User: My target is a dinitrogenase iron-molybdenum cofactor biosynthesis domain-containing protein from Leptospira, possibly just one domain of it, and my binder is a nanobody.

Target: MPILVTIRPRHKINTKELQLFIKTENLTNISISKFQILFFAIDQQKQILIPEDRKTPELICSIEKKIQPNVIIKCHVGPFTYTNLWSSIQIQSISFTTEDQIRHVISEADLDDVTVWL

Starting nanobody: QVKLQESGGGLVQPGESLTLSCAVSVRIDSKTSVGWYRQAPGKQREMVASIRRSGRIIYLDSVKGRFTVSRDNTKNTVKLQMNSLKPEDTAIYYCNAVLFETIDRQPYWGQGTQVTVSS

The two are predicted to dock like this:
Amino acid sequence: MPILVTIRPRHKINTKELQLFIKTENLTNISISKFQILFFAIDQQKQILIPEDRKTPELICSIEKKIQPNVIIKCHVGPFTYTNLWSSIQIQSISFTTEDQIRHVISEADLDDVTVWL
Amino acid sequence: QVKLQESGGGLVQPGESLTLSCAVSVRIDSKTSVGWYRQAPGKQREMVASIRRSGRIIYLDSVKGRFTVSRDNTKNTVKLQMNSLKPEDTAIYYCNAVLFETIDRQPYWGQGTQVTVSS
């Protein structure tokens, strides 16, 4: 697996506040860059939620700088406040660029192998 | 409502073994990731062992060769065999499951079972 992404929610589900702490470890033997993970917050009616002070639903964590092999970089999403309770968080995409300038997008089938929820 | 219940914790001496079991209230299958996590006093929760949907098994480095995770989909159970226990393994152990057959990808957690390894 090229990366391991660890996601630690700060708040319990079924609340109005959301904050995520994200760690990304480069498991390859080359540097990667332009790491991005995109989430949506979802309510119990399966509706995508938009934070109160935003117009769009996307929750994004981006790391522009290079991540050397076996290095862990941290980023942070939120805090956000919602009008409704969020019940789940859906990963929409994980992507990064390798040294050879190739952009990699983790497939739906592979998301489970590269992510750990804490 | 998905519910998970851990059992098999207890007080043991260093070098002894324990088997933890987790009963899952819904059917688990190859589209379900399951695992064991632990939290020691004053520390953050950490992954101990996880079976991914692909069948890949991930272990915390400090437990490799001593712990074995398995699941029995016919009994809806997940087990953690813990051998050669050390005092640093003392923690509350939680099982979890992630269901990928729906859009709900949040883990469901059990209440935990205490494992204490005395000196």
């Amino acid at each position: 697996m090229p990366i391991l992404v660890t996601i630690r929610p700060r708040h319990k589900i079924n609340t109005k506040e959301l904050q995520l702490f994200i760690k990304t470890e480069n498991l390859t033997n080359i540097s990667i860059s332009k790491f991005q993970i995109l989430f949506f917050a979802i309510d119990q009616q399966k509706q995508i939620l938009i934070p109160e002070d935003r117009k769009t639903p996307e929750l994004i964590c981006s790391i522009e700088k290079k991540i050397q092999p076996n290095v862990i970089i941290k980023c942070h999403v939120g805090p956000f406040t919602y009008t409704n309770l969020w019940s789940s968080i859906q990963i929409q995409s994980i992507s990064f660029t390798t040294e050879d300038q190739i952009r990699h997008v983790i497939s739906e089938a592979d998301l489970d192998d590269v992510t750990v929820w804490l | 409502q998905v519910k998970l219940q851990e059992s098999g914790g207890g007080l043991v001496q260093p070098g002894e073994s324990l088997t933890l079991s987790c009963a899952v209230s819904v059917r688990i299958d190859s589209k379900t990731s399951v695992g064991w996590y632990r939290q020691a006093p004053g520390k953050q929760r950490e992954m101990v062992a996880s079976i991914r949907r692909s069948g890949r098994i991930i272990y915390l480095d400090s437990v490799k060769g001593r712990f074995t995770v398995s699941r029995d989909n016919t009994k809806n159970t997940v087990k953690l065999q813990m051998n050669s226990l050390k005092p640093e393994d003392t923690a509350i152990y939680y099982c979890n499951a992630v269901l990928f057959e729906t859009i709900d990808r949040q883990p469901y957690w059990g209440q935990g079972t205490q494992v204490t390894v005395s000196s």

How does this design sit on the target?

Advisor: The structures and binding effects here are model predictions, so experiments might show something different. Numbering is sequential along each chain, with no antibody scheme.

The nanobody's Ser33 in CDR1, Arg52 and Arg53 in CDR2, and Phe100 in CDR3 gather around Asp112 on a target helix. Further along, CDR3 lies against the target's strand residues Ser88 and Trp117, while the framework meets target Arg8, Val116 and Leu118. Each variant is compared with the parent, the best design so far.

User: What does R52Q do?

Advisor: It is predicted to weaken binding greatly. The parent's Arg52 forms a salt bridge with target Asp112 and hydrogen bonds to the backbones of Asp112 and Thr115. Glutamine is shorter and neutral, which probably costs that anchor, and the variant cannot be placed reliably.

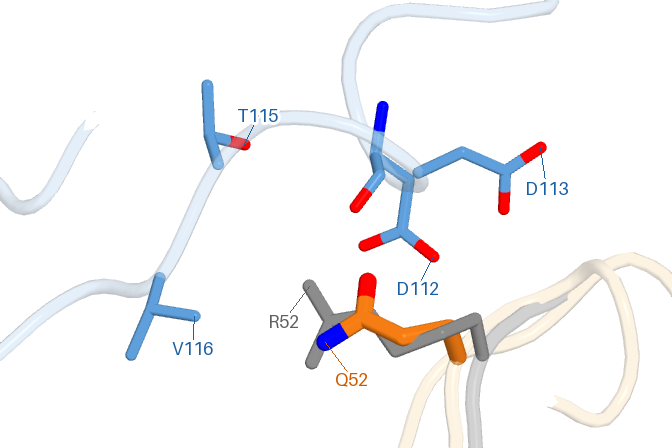
R52Q is shown with the old side chain in gray, the new one in orange, and target Asp112, Asp113, Thr115 and Val116 in blue. The close-ups each come from a single predicted structure, whose polar contacts are dashed; the text counts only contacts that most of the models share.

User: And R52H?

Advisor: Predicted affinity falls sharply, again without a dependable pose. Histidine is mostly uncharged and lacks arginine's reach, so it may be equally poorly suited to target Asp112.

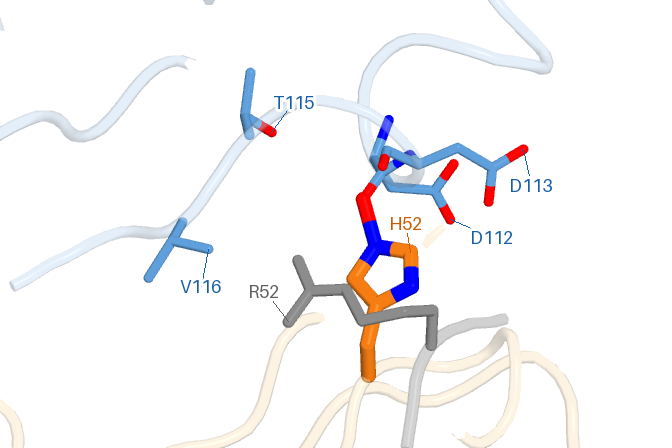
R52H is shown beside target Asp112, Asp113, Thr115 and Val116.

User: What about P107N in CDR3?

Advisor: Predicted binding is essentially unchanged, so the parent stays. Proline rests against target Trp117, whereas asparagine finds no lasting partner. Elsewhere, binder Arg56 gains contact with target Asp113, and binder Tyr37 loses contact with target Val116.

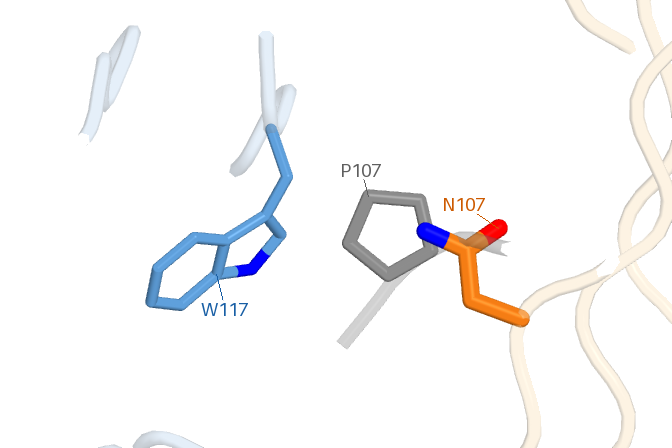
P107N is shown with target Trp117.

User: How does S33Y fare?

Advisor: It scores far below the parent. The small CDR1 serine hydrogen bonds to target Asp112. A tyrosine ring may crowd that spot, though there is no trustworthy pose to confirm it.

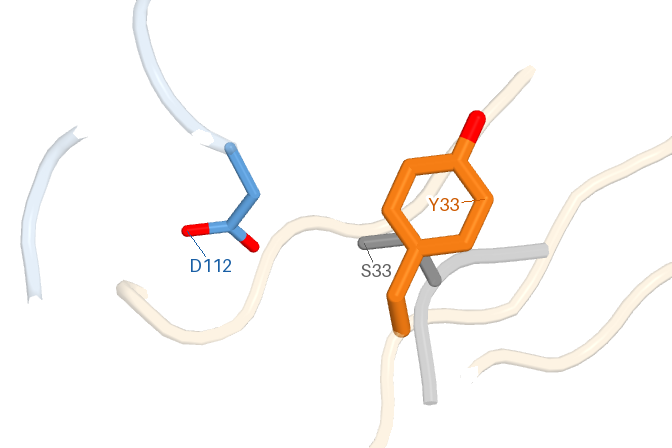
S33Y is shown with target Asp112.

User: What happens with S54T+I103R+P107Y?

Advisor: The combination is expected to hurt. In the parent, Ser54 hydrogen bonds to target Asp113, Ile103 lies against target Lys46, and Pro107 against target Trp117. The variant's placement is uncertain, and no single replacement can be blamed.

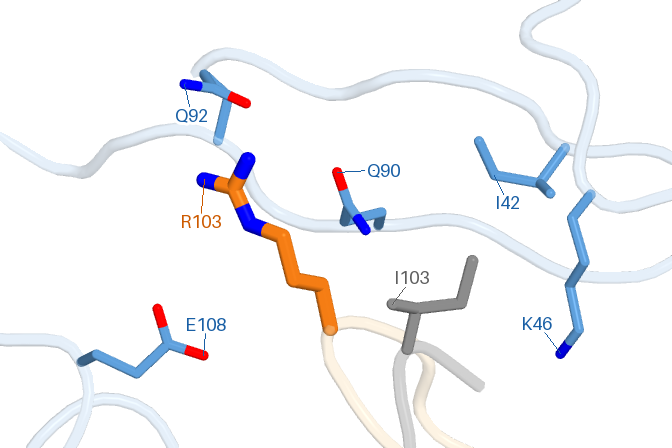
I103R is shown among target Ile42, Lys46, Gln90, Gln92 and Glu108.

User: And R56G in CDR2?

Advisor: It is computed to be strongly unfavorable. Arg56 touches target Met1, and the variant has no clear binding mode. That contact alone hardly explains so large a loss; removing a positive charge near the acidic helix, or altering the loop's shape, may contribute.

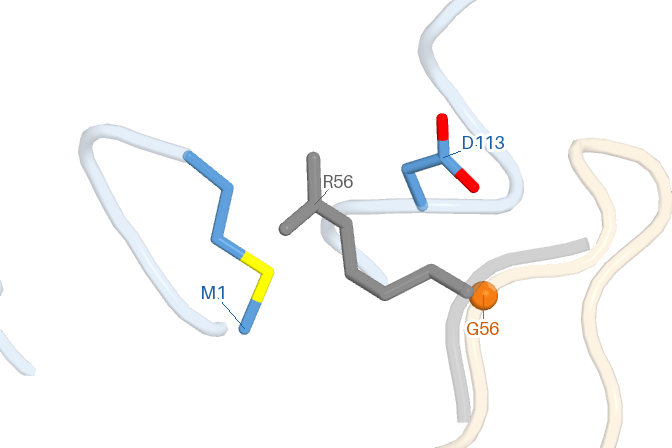
R56G is shown with target Met1 and Asp113.

User: What does S33N+F100I+R105H do?

Advisor: Predicted affinity drops steeply. The parent's Ser33 and Phe100 both meet target Asp112, and its Arg105 pairs with target Glu108. With all of them changed and no reliable structure, their effects cannot be separated.

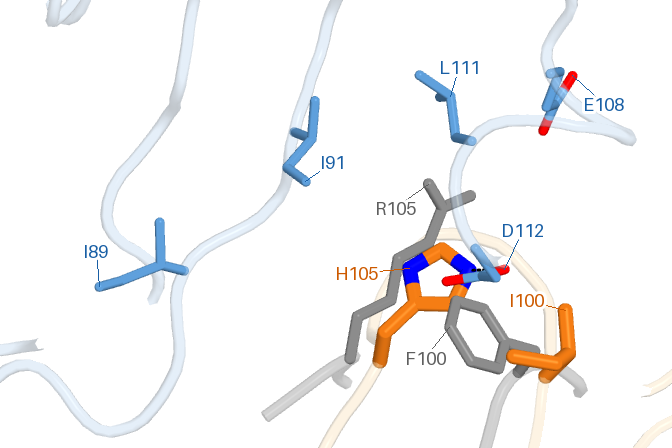
R105H and F100I are shown near target Ile89, Glu108 and Asp112.

User: What about P107V?

Advisor: It is predicted to strengthen binding and becomes the parent. Valine gives up proline's contact with target Trp117 and makes no stable one itself. Binder Tyr37 trades contact with target Val116 for a hydrogen bond to the Trp117 backbone, binder Gln44 hydrogen bonds to target Arg8, and binder Arg53 forms a salt bridge with target Asp112. The benefit looks indirect, perhaps because branched valine favors an extended backbone more than asparagine does.

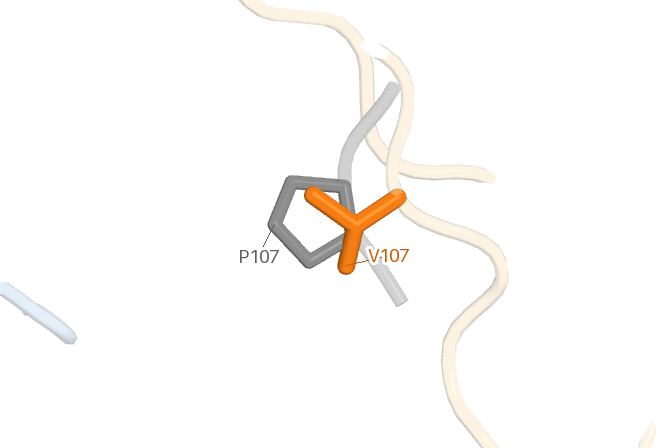
P107V is shown with the old binder laid onto the new pose and no target residue close enough to draw.

User: How does D104L compare?

Advisor: It scores above the parent and is carried forward. In CDR3, Asp104 has a salt bridge to target Lys46 and a hydrogen bond to target Ser88; leucine instead nestles against target Lys46 and Gln90. Binder Glu101 takes over the salt bridge, and binder Arg105 bonds to the target's Ile89 backbone. Leucine may thus add nonpolar packing while the lysine keeps a charged partner.

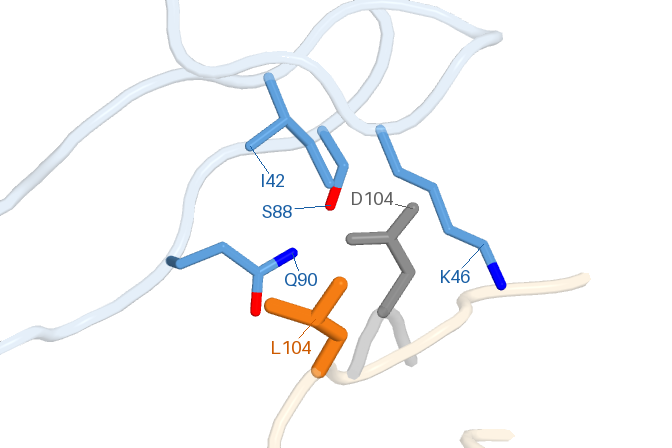
D104L is shown with target Ile42, Lys46, Ser88 and Gln90.

User: And S54H+I58V+R105L?

Advisor: This set is expected to hurt badly. The parent's Ser54 bonds to target Asp113, which its Ile58 only grazes, while its Arg105 hydrogen bonds to target Ile89 and Gln90 and lies on Trp117. Disturbing these could matter, but the variant has no convincing pose and the cause is unresolved.

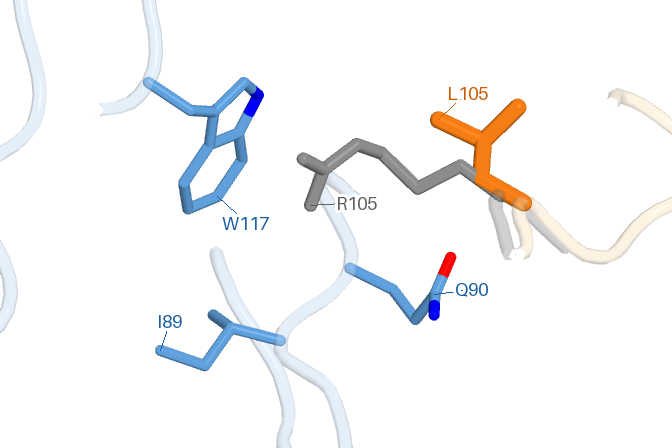
R105L is shown near target Ile89, Gln90 and Trp117, with the variant laid onto the earlier design's pose.

User: What does F100W do?

Advisor: Predicted affinity rises, and the parent now includes Trp100. Like phenylalanine, it leans on target Asp112. Binder Arg53 gains a hydrogen bond to the target's Glu108 backbone and binder Ile103 reaches target Phe40, although binder Leu104 leaves target Lys46. The larger ring may settle the neighboring loops against the helix.

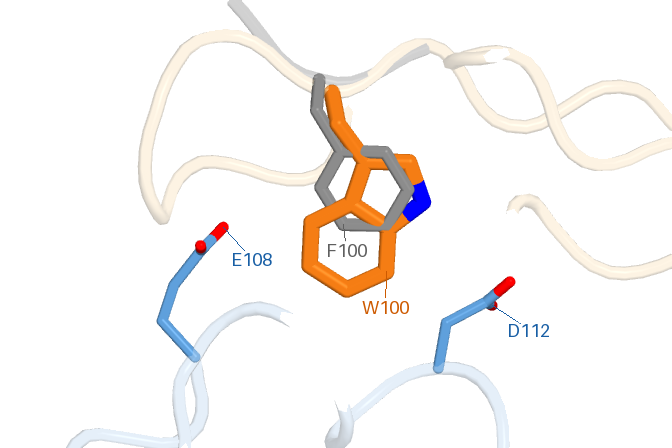
F100W is shown with target Glu108 and Asp112.

User: What about R105S?

Advisor: It is predicted to weaken binding greatly. Serine still bonds to the target's Ile89 backbone and touches Trp117, but the hydrogen bond to target Gln90 goes, as does binder Ile103's contact with target Phe40. Other contacts appear, so the size of the loss is not well explained. Arginine's long side chain may cover the tryptophan better.

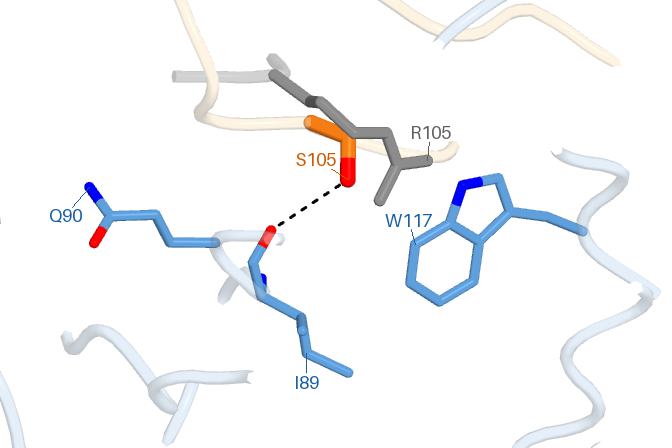
R105S is shown with target Ile89, Gln90 and Trp117.

User: How does R52K+T102G+I103L fare?

Advisor: It is computed to be favorable, and all three replacements are kept. Lys52 preserves arginine's salt bridge and hydrogen bonds and adds contact with target Asp113. Gly102, like threonine, only brushes target Glu108. Leu103 stays on Glu108 but exchanges target Phe40 for Gln90 and Gln92, while binder Leu104 shifts from Gln90 to target Ile42 and Lys46. None can be credited alone, though lysine appears to supply the reach and charge needed at position 52.

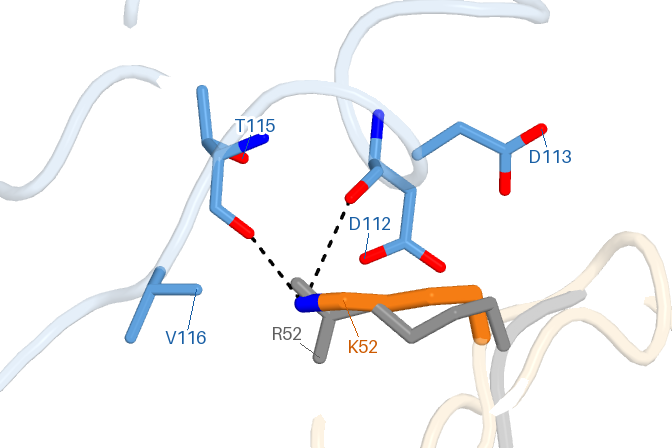
R52K is shown beside target Asp112, Asp113, Thr115 and Val116.

User: And R105H by itself?

Advisor: It scores far below the parent. Histidine retains arginine's contacts with target Ser88, Ile89 and Trp117 and even adds bonds to Gln90. However, binder Lys52 and Arg53 lose their salt bridges to target Asp112, and binder Tyr37 loses its bond to Trp117. A shorter residue here may fit locally at the expense of the wider interface.

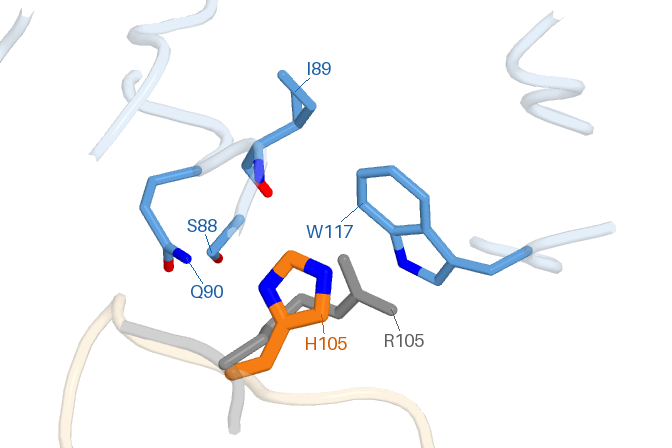
R105H is shown with target Ser88, Ile89, Gln90 and Trp117.

User: What does R56P do?

Advisor: It is expected to hurt. Proline still touches target Asp113 but lacks arginine's hydrogen bond to that backbone and its contact with target Met1. Despite some gains elsewhere, the salt bridges from binder Arg53 and Glu101 disappear. As with glycine, the missing long, charged side chain or an altered loop shape may be responsible.

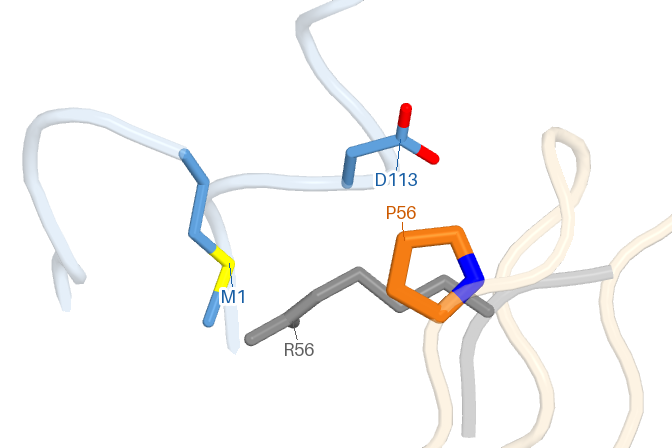
R56P is shown with target Met1 and Asp113.

User: What about W100R?

Advisor: Predicted affinity falls sharply. Arginine forms a salt bridge with target Glu108 in place of tryptophan's packing against Asp112, and binder Lys52 and Arg53 both lose their salt bridges to that aspartate. An aromatic ring here seems to support the charged cluster better than another positive charge does.

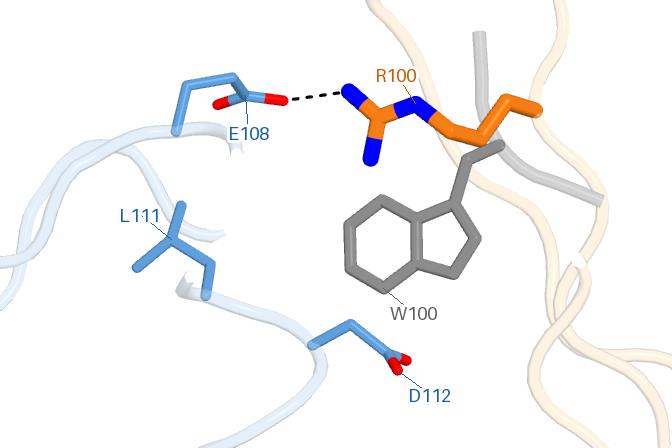
W100R is shown with target Glu108, Leu111 and Asp112.

User: And K52I?

Advisor: It is computed to be highly unfavorable, with no reliable placement. Isoleucine's side chain cannot reproduce lysine's salt bridge to target Asp112 or its hydrogen bonds to the target backbone. Together with glutamine and histidine, it suggests that position 52 needs a long, positive residue.

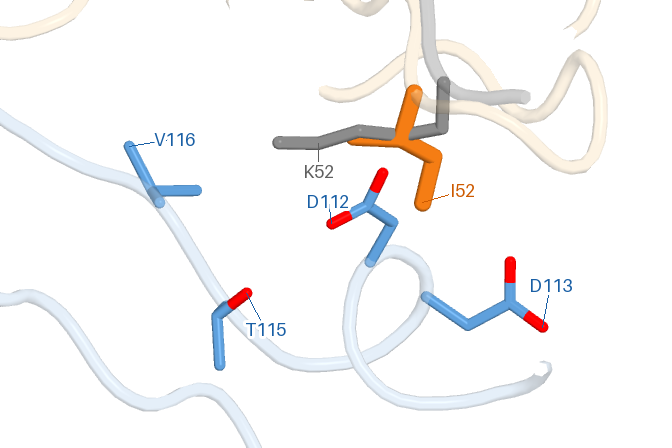
K52I is shown beside target Asp112, Asp113, Thr115 and Val116.

User: How does L103H compare?

Advisor: It is predicted to weaken binding. Histidine hydrogen bonds to target Glu108 but gives up leucine's packing against target Gln90 and Gln92, and binder Arg53 loses its salt bridge. The new polar contact apparently does not repay those losses.

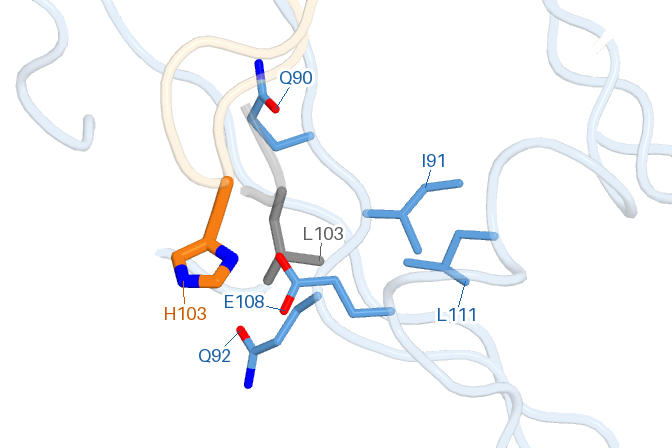
L103H is shown near target Gln90, Gln92 and Glu108.

User: Which design is best overall?

Advisor: It is the one carrying R52K+F100W+T102G+I103L+D104L+P107V, which has a confidently modelled interface and is predicted to bind far better than the start.

Final nanobody: QVKLQESGGGLVQPGESLTLSCAVSVRIDSKTSVGWYRQAPGKQREMVASIKRSGRIIYLDSVKGRFTVSRDNTKNTVKLQMNSLKPEDTAIYYCNAVLWEGLLRQVYWGQGTQVTVSS

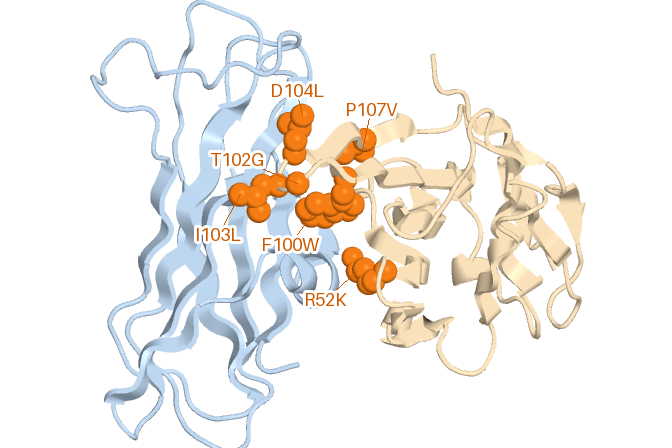
The whole final complex is shown with the target in pale blue, the binder in pale orange, and side chains that differ from the start as orange spheres.

User: What does this target want from a binder?

Advisor: The predictions favor positive charge around target Asp112 and Asp113: lysine or arginine at binder position 52, supported by Arg53 and Arg56, with a large aromatic at 100, preferably tryptophan. Along the target's strands they favor binder Arg105, which bonds to the Ile89 backbone and covers Trp117, and aliphatic packing from leucines at 103 and 104. Valine at 107 seems to help indirectly. The framework's Tyr37, Gln44, Arg45 and Met47 hold target Arg8 and Val116 to Leu118, though no variant tests them.

The predictions argue against shorter, neutral residues at binder positions 52 and 105, glycine or proline at 56, tyrosine at 33, arginine at 100 and histidine at 103. Above all, they disfavor gaining a local polar contact at the cost of the salt bridges to target Asp112.